The target was a helix-turn-helix domain-containing protein from Serratia, and the sequence used may be just one domain of it. The site was a patch of helices and their connecting loops, with charged side chains bordering a hydrophobic surface. The binder was an antibody Fv, numbered here sequentially along VH and VL. Every structure and binding outcome below was computed, and nothing was measured.

Target sequence: MNTFRCCINQLAKERGITIKQIAQRIGVSRSTAVRMMNSDALSQSGRQMFAIAVGVTLKDINEICRMIDEMEGDFKKGDNHGH

Starting Fv: VH: QVQLQQSGAELVKPGASVKLSCKASGYTYTYFWFYWVKQRPGQGLEWIGEIFLGSETTNFNEKFKSKATLTVDKSSSTAYMQLSSLTSEDSAVYYCTRLRKDGYWGQGTLVTVSA VL: DIQMTQSPASLSVSVGETVTITCRASENIDDGVAWYQQKQGKSPQLLVYAADNLADGVPSRFSGSGSGTQYSLKINSLQSEDFGSYYCQHYGPTSSTFGGGTKLEIK

Backbone model:
Amino acid sequence: MNTFRCCINQLAKERGITIKQIAQRIGVSRSTAVRMMNSDALSQSGRQMFAIAVGVTLKDINEICRMIDEMEGDFKKGDNHGH
Amino acid sequence: QVQLQQSGAELVKPGASVKLSCKASGYTYTYFWFYWVKQRPGQGLEWIGEIFLGSETTNFNEKFKSKATLTVDKSSSTAYMQLSSLTSEDSAVYYCTRLRKDGYWGQGTLVTVSA
Amino acid sequence: DIQMTQSPASLSVSVGETVTITCRASENIDDGVAWYQQKQGKSPQLLVYAADNLADGVPSRFSGSGSGTQYSLKINSLQSEDFGSYYCQHYGPTSSTFGGGTKLEIK
Repeated sequence: MNTFRCCINQLAKERGITIKQIAQRIGVSRSTAVRMMNSDALSQSGRQMFAIAVGVTLKDINEICRMIDEMEGDFKKGDNHGH
Repeated sequence: QVQLQQSGAELVKPGASVKLSCKASGYTYTYFWFYWVKQRPGQGLEWIGEIFLGSETTNFNEKFKSKATLTVDKSSSTAYMQLSSLTSEDSAVYYCTRLRKDGYWGQGTLVTVSA
Repeated sequence: DIQMTQSPASLSVSVGETVTITCRASENIDDGVAWYQQKQGKSPQLLVYAADNLADGVPSRFSGSGSGTQYSLKINSLQSEDFGSYYCQHYGPTSSTFGGGTKLEIK
């Protein structure tokens, strides 16, 4: 699962919302929202649409994605999973 | 085990301010919202506002916008709510919560405003 | 500002009965509704989110439904531990509003 999709899935969990609701807020079908979330090429304006739909800033999205990538990097270095 | 631990009860005089805290534990690395809710004795729930731990973006119920100030300390995963210019109408239990799919709530902090 | 009108304000019912509590929003809220149970002296607990999604650990006798401006919480085969207060909540990206609550008393 790509980093952006992981980020949106976690924010949706924290907001108590579904991907269907995110799609409604963006103004696209659920299947279109899933394709956008899975895209390696989603534009910054596309990312912003999701940020607004969840109620965060684009800066928040970028910071969370960096955190997710850092956690995966630490895991690949053989760090124990208990911190 | 995610937990929200709130600060202890407060007895304060009218016109004073009070600062309540809510510490999130059981997470190692997560961005989330703290929601604040008021409940007067024998009354329903009122949403005060929210703060996002990441950007510290806040949103308020307009009724509380001049009453409450929300802040966070990211390093301790602790949210704060300061209530200003207290009156008897501010006597209530104040909850912090995370509107998650599993719905964690703090235990509440009783604030009593008395002359 | 979105208003949430919750009804009824109170109910007195017997164990085993089916209960329906409703909330009407002042405008379309696109399933941005949660339901909570609060027992006296306790913090609220989430029952339902996103109109019809059961929260973790909530018994299947609870269900949420609705769309647009009208939403309901249903409790099938009421148990003695279900008495208490129930609240609906609208939540959106930047705002939230609770309904007035329903006190459920068991005969």

In the starting model, VH R98 and R100 formed salt bridges with target E14, while VH E50 and Y35 held target R15. VH Y31, W33 and F52 covered a hydrophobic surface that included target L11, V56 and I64, and VL lay near target G16, Q21 and R25. This Fv was the first incumbent, the design each challenger had to beat.

Computed for VH Y35W/F52L/S55K: much weaker binding to the target. The model could not place this Fv reliably, so only the old contacts can guide us. VH Y35 had hydrogen-bonded to target R15, F52 in CDR-H2 had covered target L11, V56, D60 and I64, and S55 had hydrogen-bonded to target D60. Losing a hydroxyl, shrinking the aromatic cover or lengthening the serine could each have hurt. The replacements were discarded.

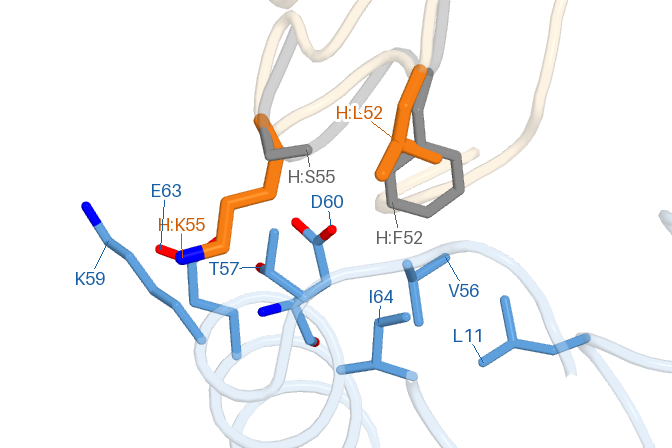
VH F52L/S55K laid onto the earlier pose near target L11, V56, D60 and I64, with old side chains gray, new ones orange and target residues blue. Each close-up shows one of several predicted models, with close polar atoms joined by dashes; only those that persist from model to model count as bonds in the text.

The VH Y29L/F52Y/R100T variant was predicted to reduce affinity sharply, and was dropped. Again no dependable complex emerged. VH Y29 had only grazed target M71, but F52Y put a hydroxyl beside a largely hydrophobic surface, and threonine could not keep the CDR-H3 salt bridge from R100 to target E14. The blame could not be divided among them.

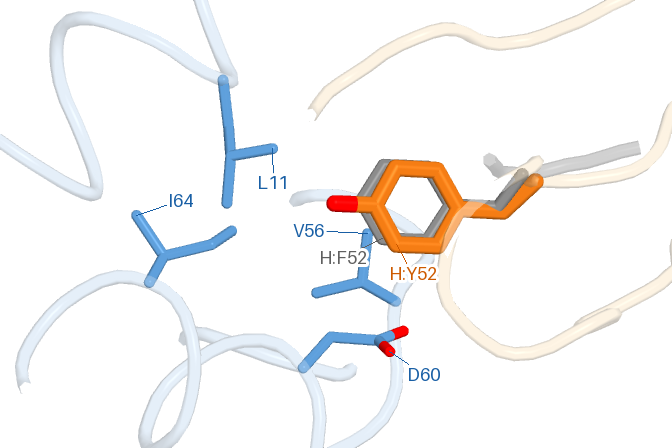
VH F52Y beside target L11, V56, D60 and I64.

In a word, the prediction for VH Y31A with VL P93S was worse. The alanine in CDR-H1 still touched target I64 but no longer reached M67. The serine in CDR-L3 kept the backbone hydrogen bond to target R15 and lost proline's packing against R25, while VH W33 came away from target V54. Both smaller side chains probably left surface uncovered, and the incumbent stayed.

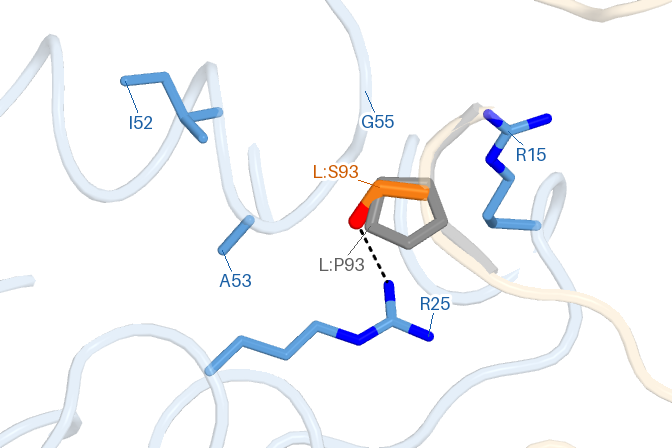
VL P93S with target R15, R25, I52 and A53.

For VH S55Y with VL D30S/P93T, the computation gave far weaker binding. No trustworthy arrangement was found, and the design was set aside. A bulky ring had replaced the serine bonded to target D60, and a polar, branched threonine had replaced the proline against target R25. VL D30 had only skimmed target Q21 and Q24, which made the other replacements likelier suspects.

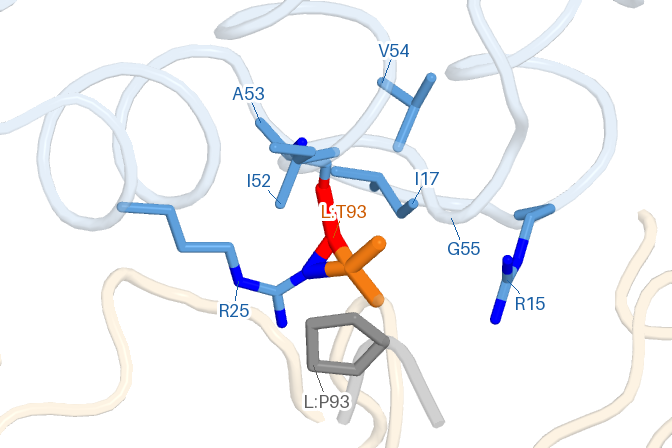
VL P93T among target R15, I17, R25 and V54.

VL P93L was predicted to enhance affinity, and became the incumbent. Leucine preserved the backbone hydrogen bond to target R15 and packed against target V54 instead of R25, although VL Y91 lost its contact with target I17. My reading is that a longer, flexible aliphatic side chain could reach hydrophobic surface that proline's ring could not.

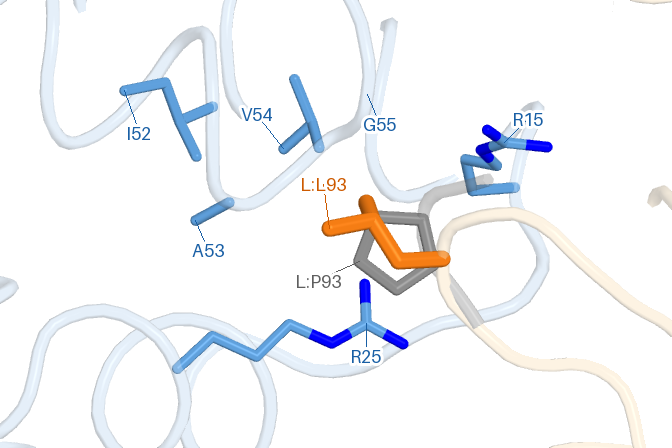
VL P93L near target R15, R25 and V54.

The verdict on VH Y31F/R98Y was a much worse predicted binder, so it was not kept. Phenylalanine lay against target I64 and M67 just as tyrosine had, but Y98 in CDR-H3 found no lasting partner, and the salt bridge to target E14 was gone. New packing of VH Y29 on target M71 and VL L93 on target I52 did not compensate. The lost charge pair seems the likelier cause, though it was not tested alone.

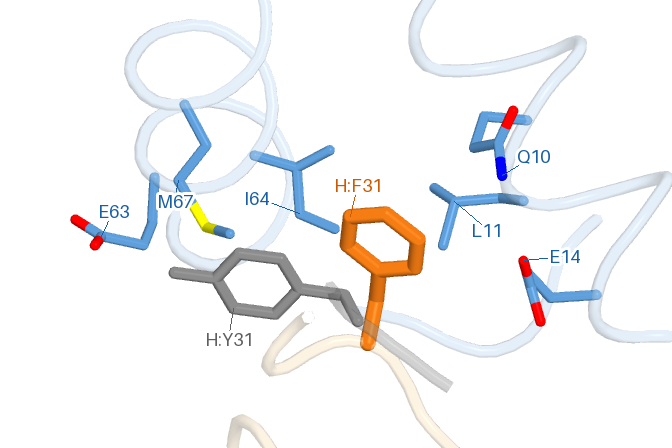
VH Y31F with target E63, I64 and M67.

Computed binding for VH F32N was also much weaker, leaving the incumbent in place. This CDR-H1 position rested against target E14 both before and after, so the contacts do not explain the drop. The ring may have buried E14 more fully or braced the loop in a way that a small amide could not.

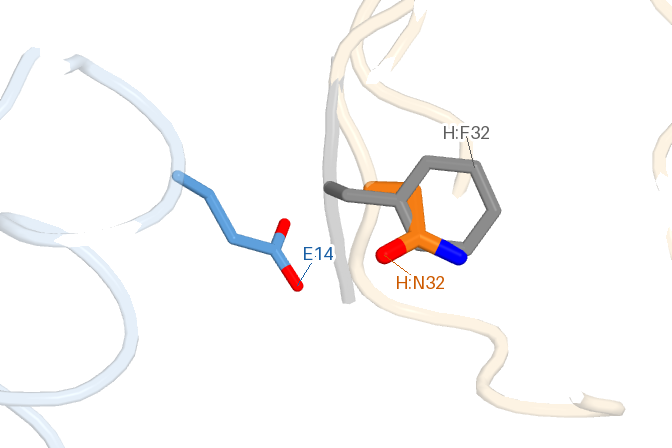
VH F32N next to target E14.

Pairing VH K101N with VL L93F was a predicted affinity-reducing change, and was rejected. The asparagine in CDR-H3 settled against target K13, which lysine had only brushed. Phenylalanine kept the backbone bond to target R15 but exchanged V54 for R25 and A53. Perhaps the rigid ring fitted less well than leucine, but either replacement could have been responsible.

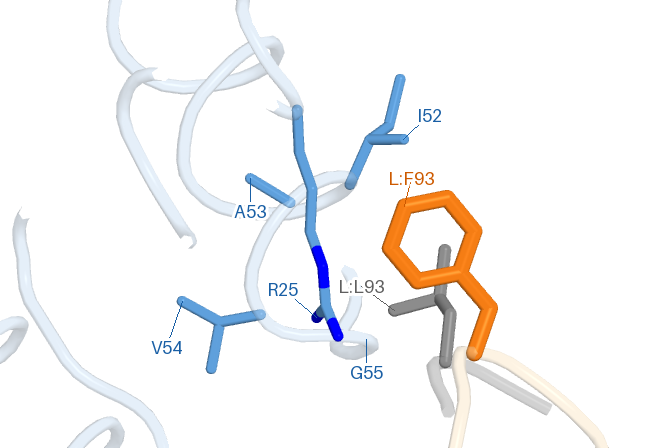
VL L93F beside target R25, A53 and V54.

Summed up in a word, the prediction for VH Y29S/R100F was better, and it took over as incumbent. Serine gave up a marginal contact with target M67. Arginine had paired with target E14 but also sat close to the positive K13, whereas phenylalanine lay across target E14, R15 and G16. VH K101 now packed against E14 too. Broader packing and relief from repulsion plausibly outweighed the lost salt bridge.

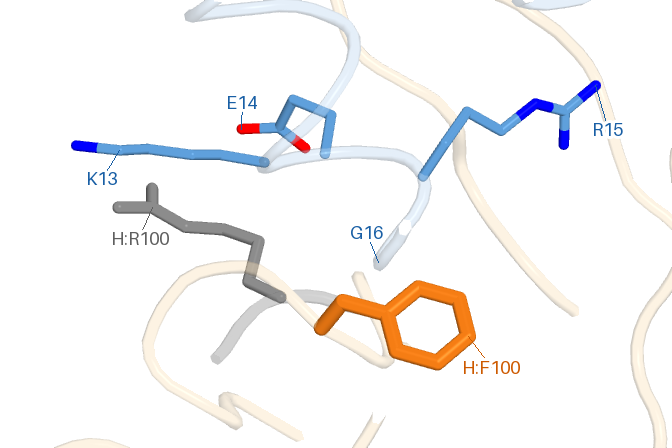
VH R100F with target K13, E14, R15 and G16.

Computed for VH S29Y: essentially unaltered binding, so serine stayed. The restored tyrosine reached target M67 and M71, where serine had no stable contact, yet this brought no evident benefit. Because the reversion left F100 in place, it pointed to R100F as the source of the preceding gain.

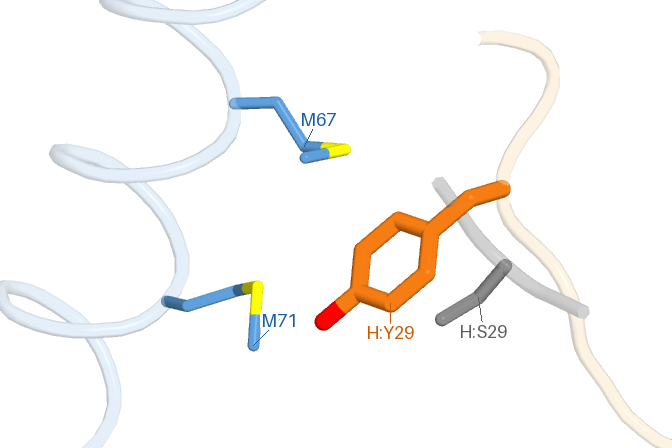
VH S29Y beside target M67 and M71.

VH L99N was predicted to be roughly affinity-neutral and was not adopted. The backbone at this CDR-H3 position had bonded to target G16 in the starting model, but in the incumbent leucine had no persistent contact, and asparagine made none either. VH F100 slipped off target E14 without an apparent penalty.

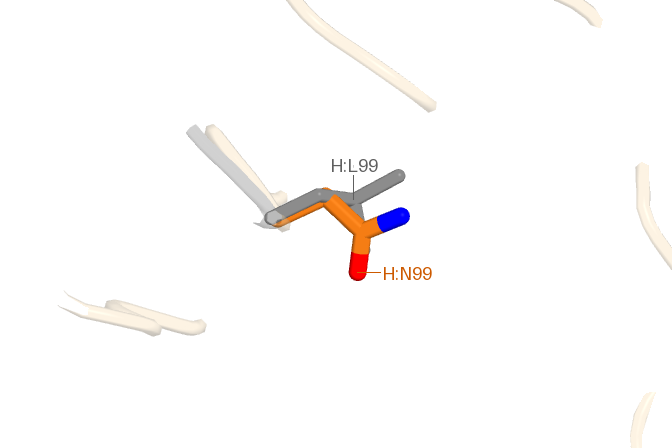
VH L99N, with no target residue close enough to be drawn.

The prediction for VH G54N/F100Y came out far worse, and the incumbent stood. Asparagine in CDR-H2 gained hydrogen bonds to target D60 and E63, where glycine had hardly met D60. Tyrosine, however, only skimmed target E14 and R15, and VH K101 lost its packing against E14. The added hydroxyl may have displaced the ring, or CDR-H2 may have needed glycine's backbone freedom.

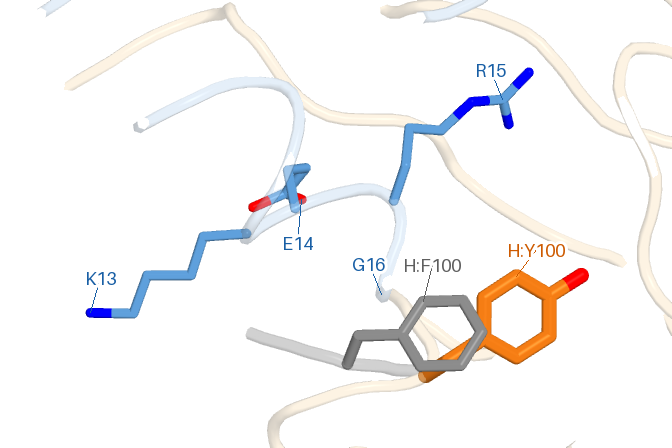
VH F100Y near target K13, E14, R15 and G16.

With VH S29Y/K101Q, computed binding was about unchanged, and neither replacement was taken forward. This time tyrosine lay against target Q10, I64 and M67, and glutamine packed on target K13 where lysine had packed on E14. Meanwhile VH W33 lost contact with target L11 and E14. The gains and losses may have cancelled.

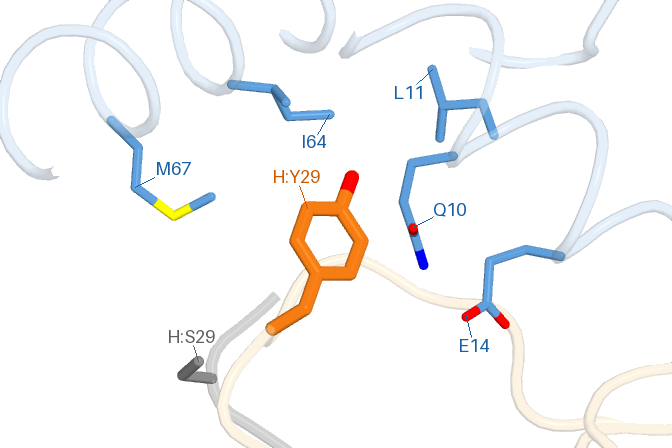
VH S29Y with target Q10, I64 and M67.

The VH S29A/F100N variant was expected to lower affinity and was passed over. Alanine came only marginally close to target Q10 and E14. Asparagine still met target E14 but not R15 or G16, and new contacts from VH T30 to target M67 and VH K101 to target K13 did not make up the difference. Given how tolerant position 29 had been, I suspect the reduced coverage at 100.

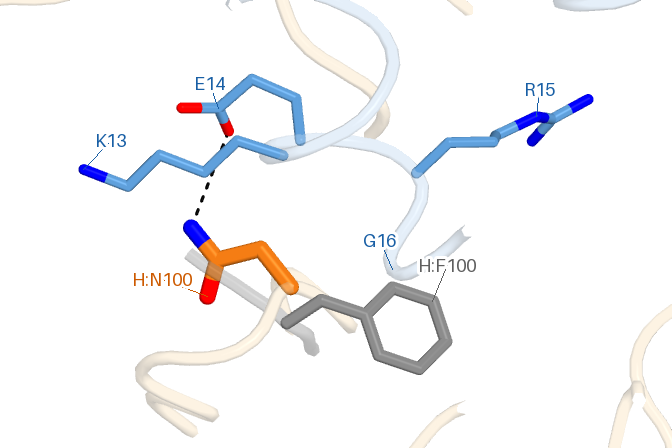
VH F100N beside target E14, R15 and G16.

For VH S55D with VL G32N, the predicted result was much worse, and both were discarded. The complex could not be modelled with any certainty. VH S55 had bonded to target D60 through its side chain and backbone, and aspartate would set one carboxylate against another. Repulsion is a reasonable inference, but replacing the CDR-L1 glycine at the fringe of target Q21 could also have strained that loop.

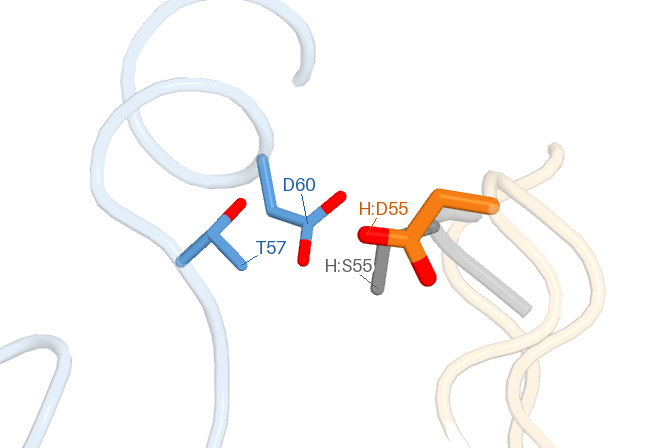
VH S55D laid onto the earlier pose, with target T57 and D60.

Computed for VH W33S/R98K with VL D30L: far weaker binding, with no change of incumbent. The binding mode was left unresolved. VH W33 had spanned target L11, E14, R15 and V56, which serine could hardly do. Lysine kept the charge of VH R98 but not the guanidinium that had engaged target E14, and VL D30 had made a backbone hydrogen bond to target Q21. Losing the indole looked the most drastic, though it was not isolated.

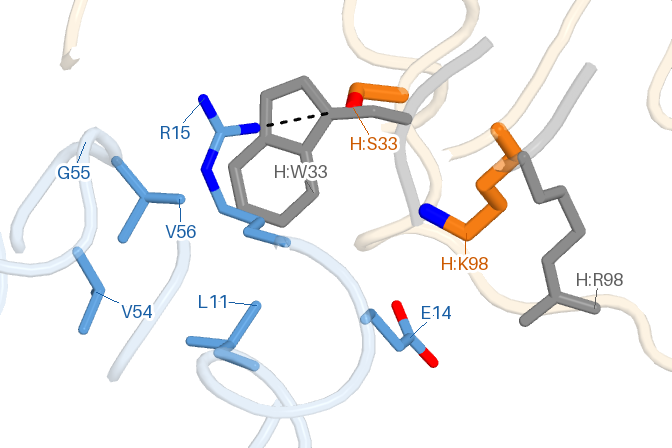
VH W33S/R98K with target L11, E14, R15 and V56.

VH L99N/F100R/K101Q was predicted to enhance affinity and became the incumbent. N99 now packed against target K13 and E14. R100, in place of the ring across target E14 to G16, hydrogen-bonded to the backbones of E14 and R15 and lay along R15 despite their like charges. Q101 moved from target E14 to K13, adding a main-chain hydrogen bond. VH D102 gained a salt bridge to target K13, and VH Y35 switched from target R15 to the backbone of E14. Since L99N and K101Q had appeared in neutral designs, and arginine had earlier been beaten by phenylalanine, the benefit probably came from the loop resettling as a whole.

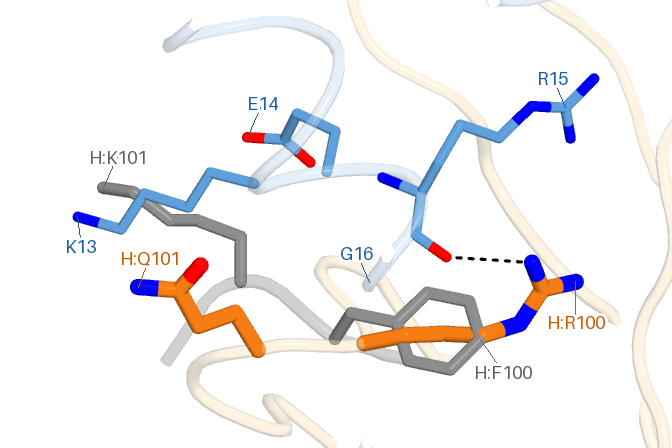
VH F100R/K101Q with target K13, E14, R15 and G16.

That design was the best of the run, predicted to bind far better than the start and with a confidently modelled interface. It carried VH Y29S/L99N/K101Q and VL P93L, with VH position 100 back at arginine.

Final Fv: VH: QVQLQQSGAELVKPGASVKLSCKASGYTSTYFWFYWVKQRPGQGLEWIGEIFLGSETTNFNEKFKSKATLTVDKSSSTAYMQLSSLTSEDSAVYYCTRNRQDGYWGQGTLVTVSA VL: DIQMTQSPASLSVSVGETVTITCRASENIDDGVAWYQQKQGKSPQLLVYAADNLADGVPSRFSGSGSGTQYSLKINSLQSEDFGSYYCQHYGLTSSTFGGGTKLEIK

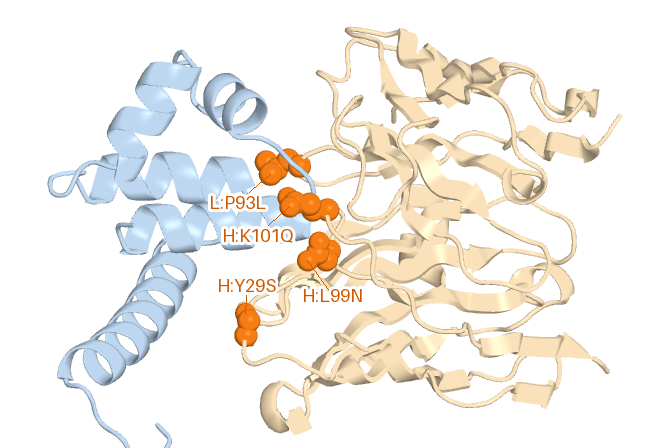
The whole final complex, with the target pale blue, the binder pale orange and side chains that differ from the start as orange spheres.

The predictions favored a binder built around target K13 to G16. Target E14 was held by arginine at VH 98 and an aromatic ring at VH 32, target R15 by glutamate at VH 50, and target K13 by aspartate at VH 102. VH 99 to 101 did best as asparagine, arginine and glutamine together, bonding to the target's backbone, although phenylalanine served at 100 when flanked by leucine and lysine. VH Y35, VL Y49 and VL Y91 completed the hold on this stretch.

Over target L11, V56, I64 and M67, the models favored keeping the aromatics VH Y31, W33 and F52. Leucine was preferred at VL 93, though its packing partner had shifted from target V54 to R25 in the final complex, and VL D30 and D31 bonded to target Q21. VH 29 was forgiving. The clearest thing to avoid was asparagine at VH 32. More tentatively, since these came in combinations, the predictions argued against shrinking the other aromatics, replacing VH R98, or putting bulk or charge at VH 55 beside target D60.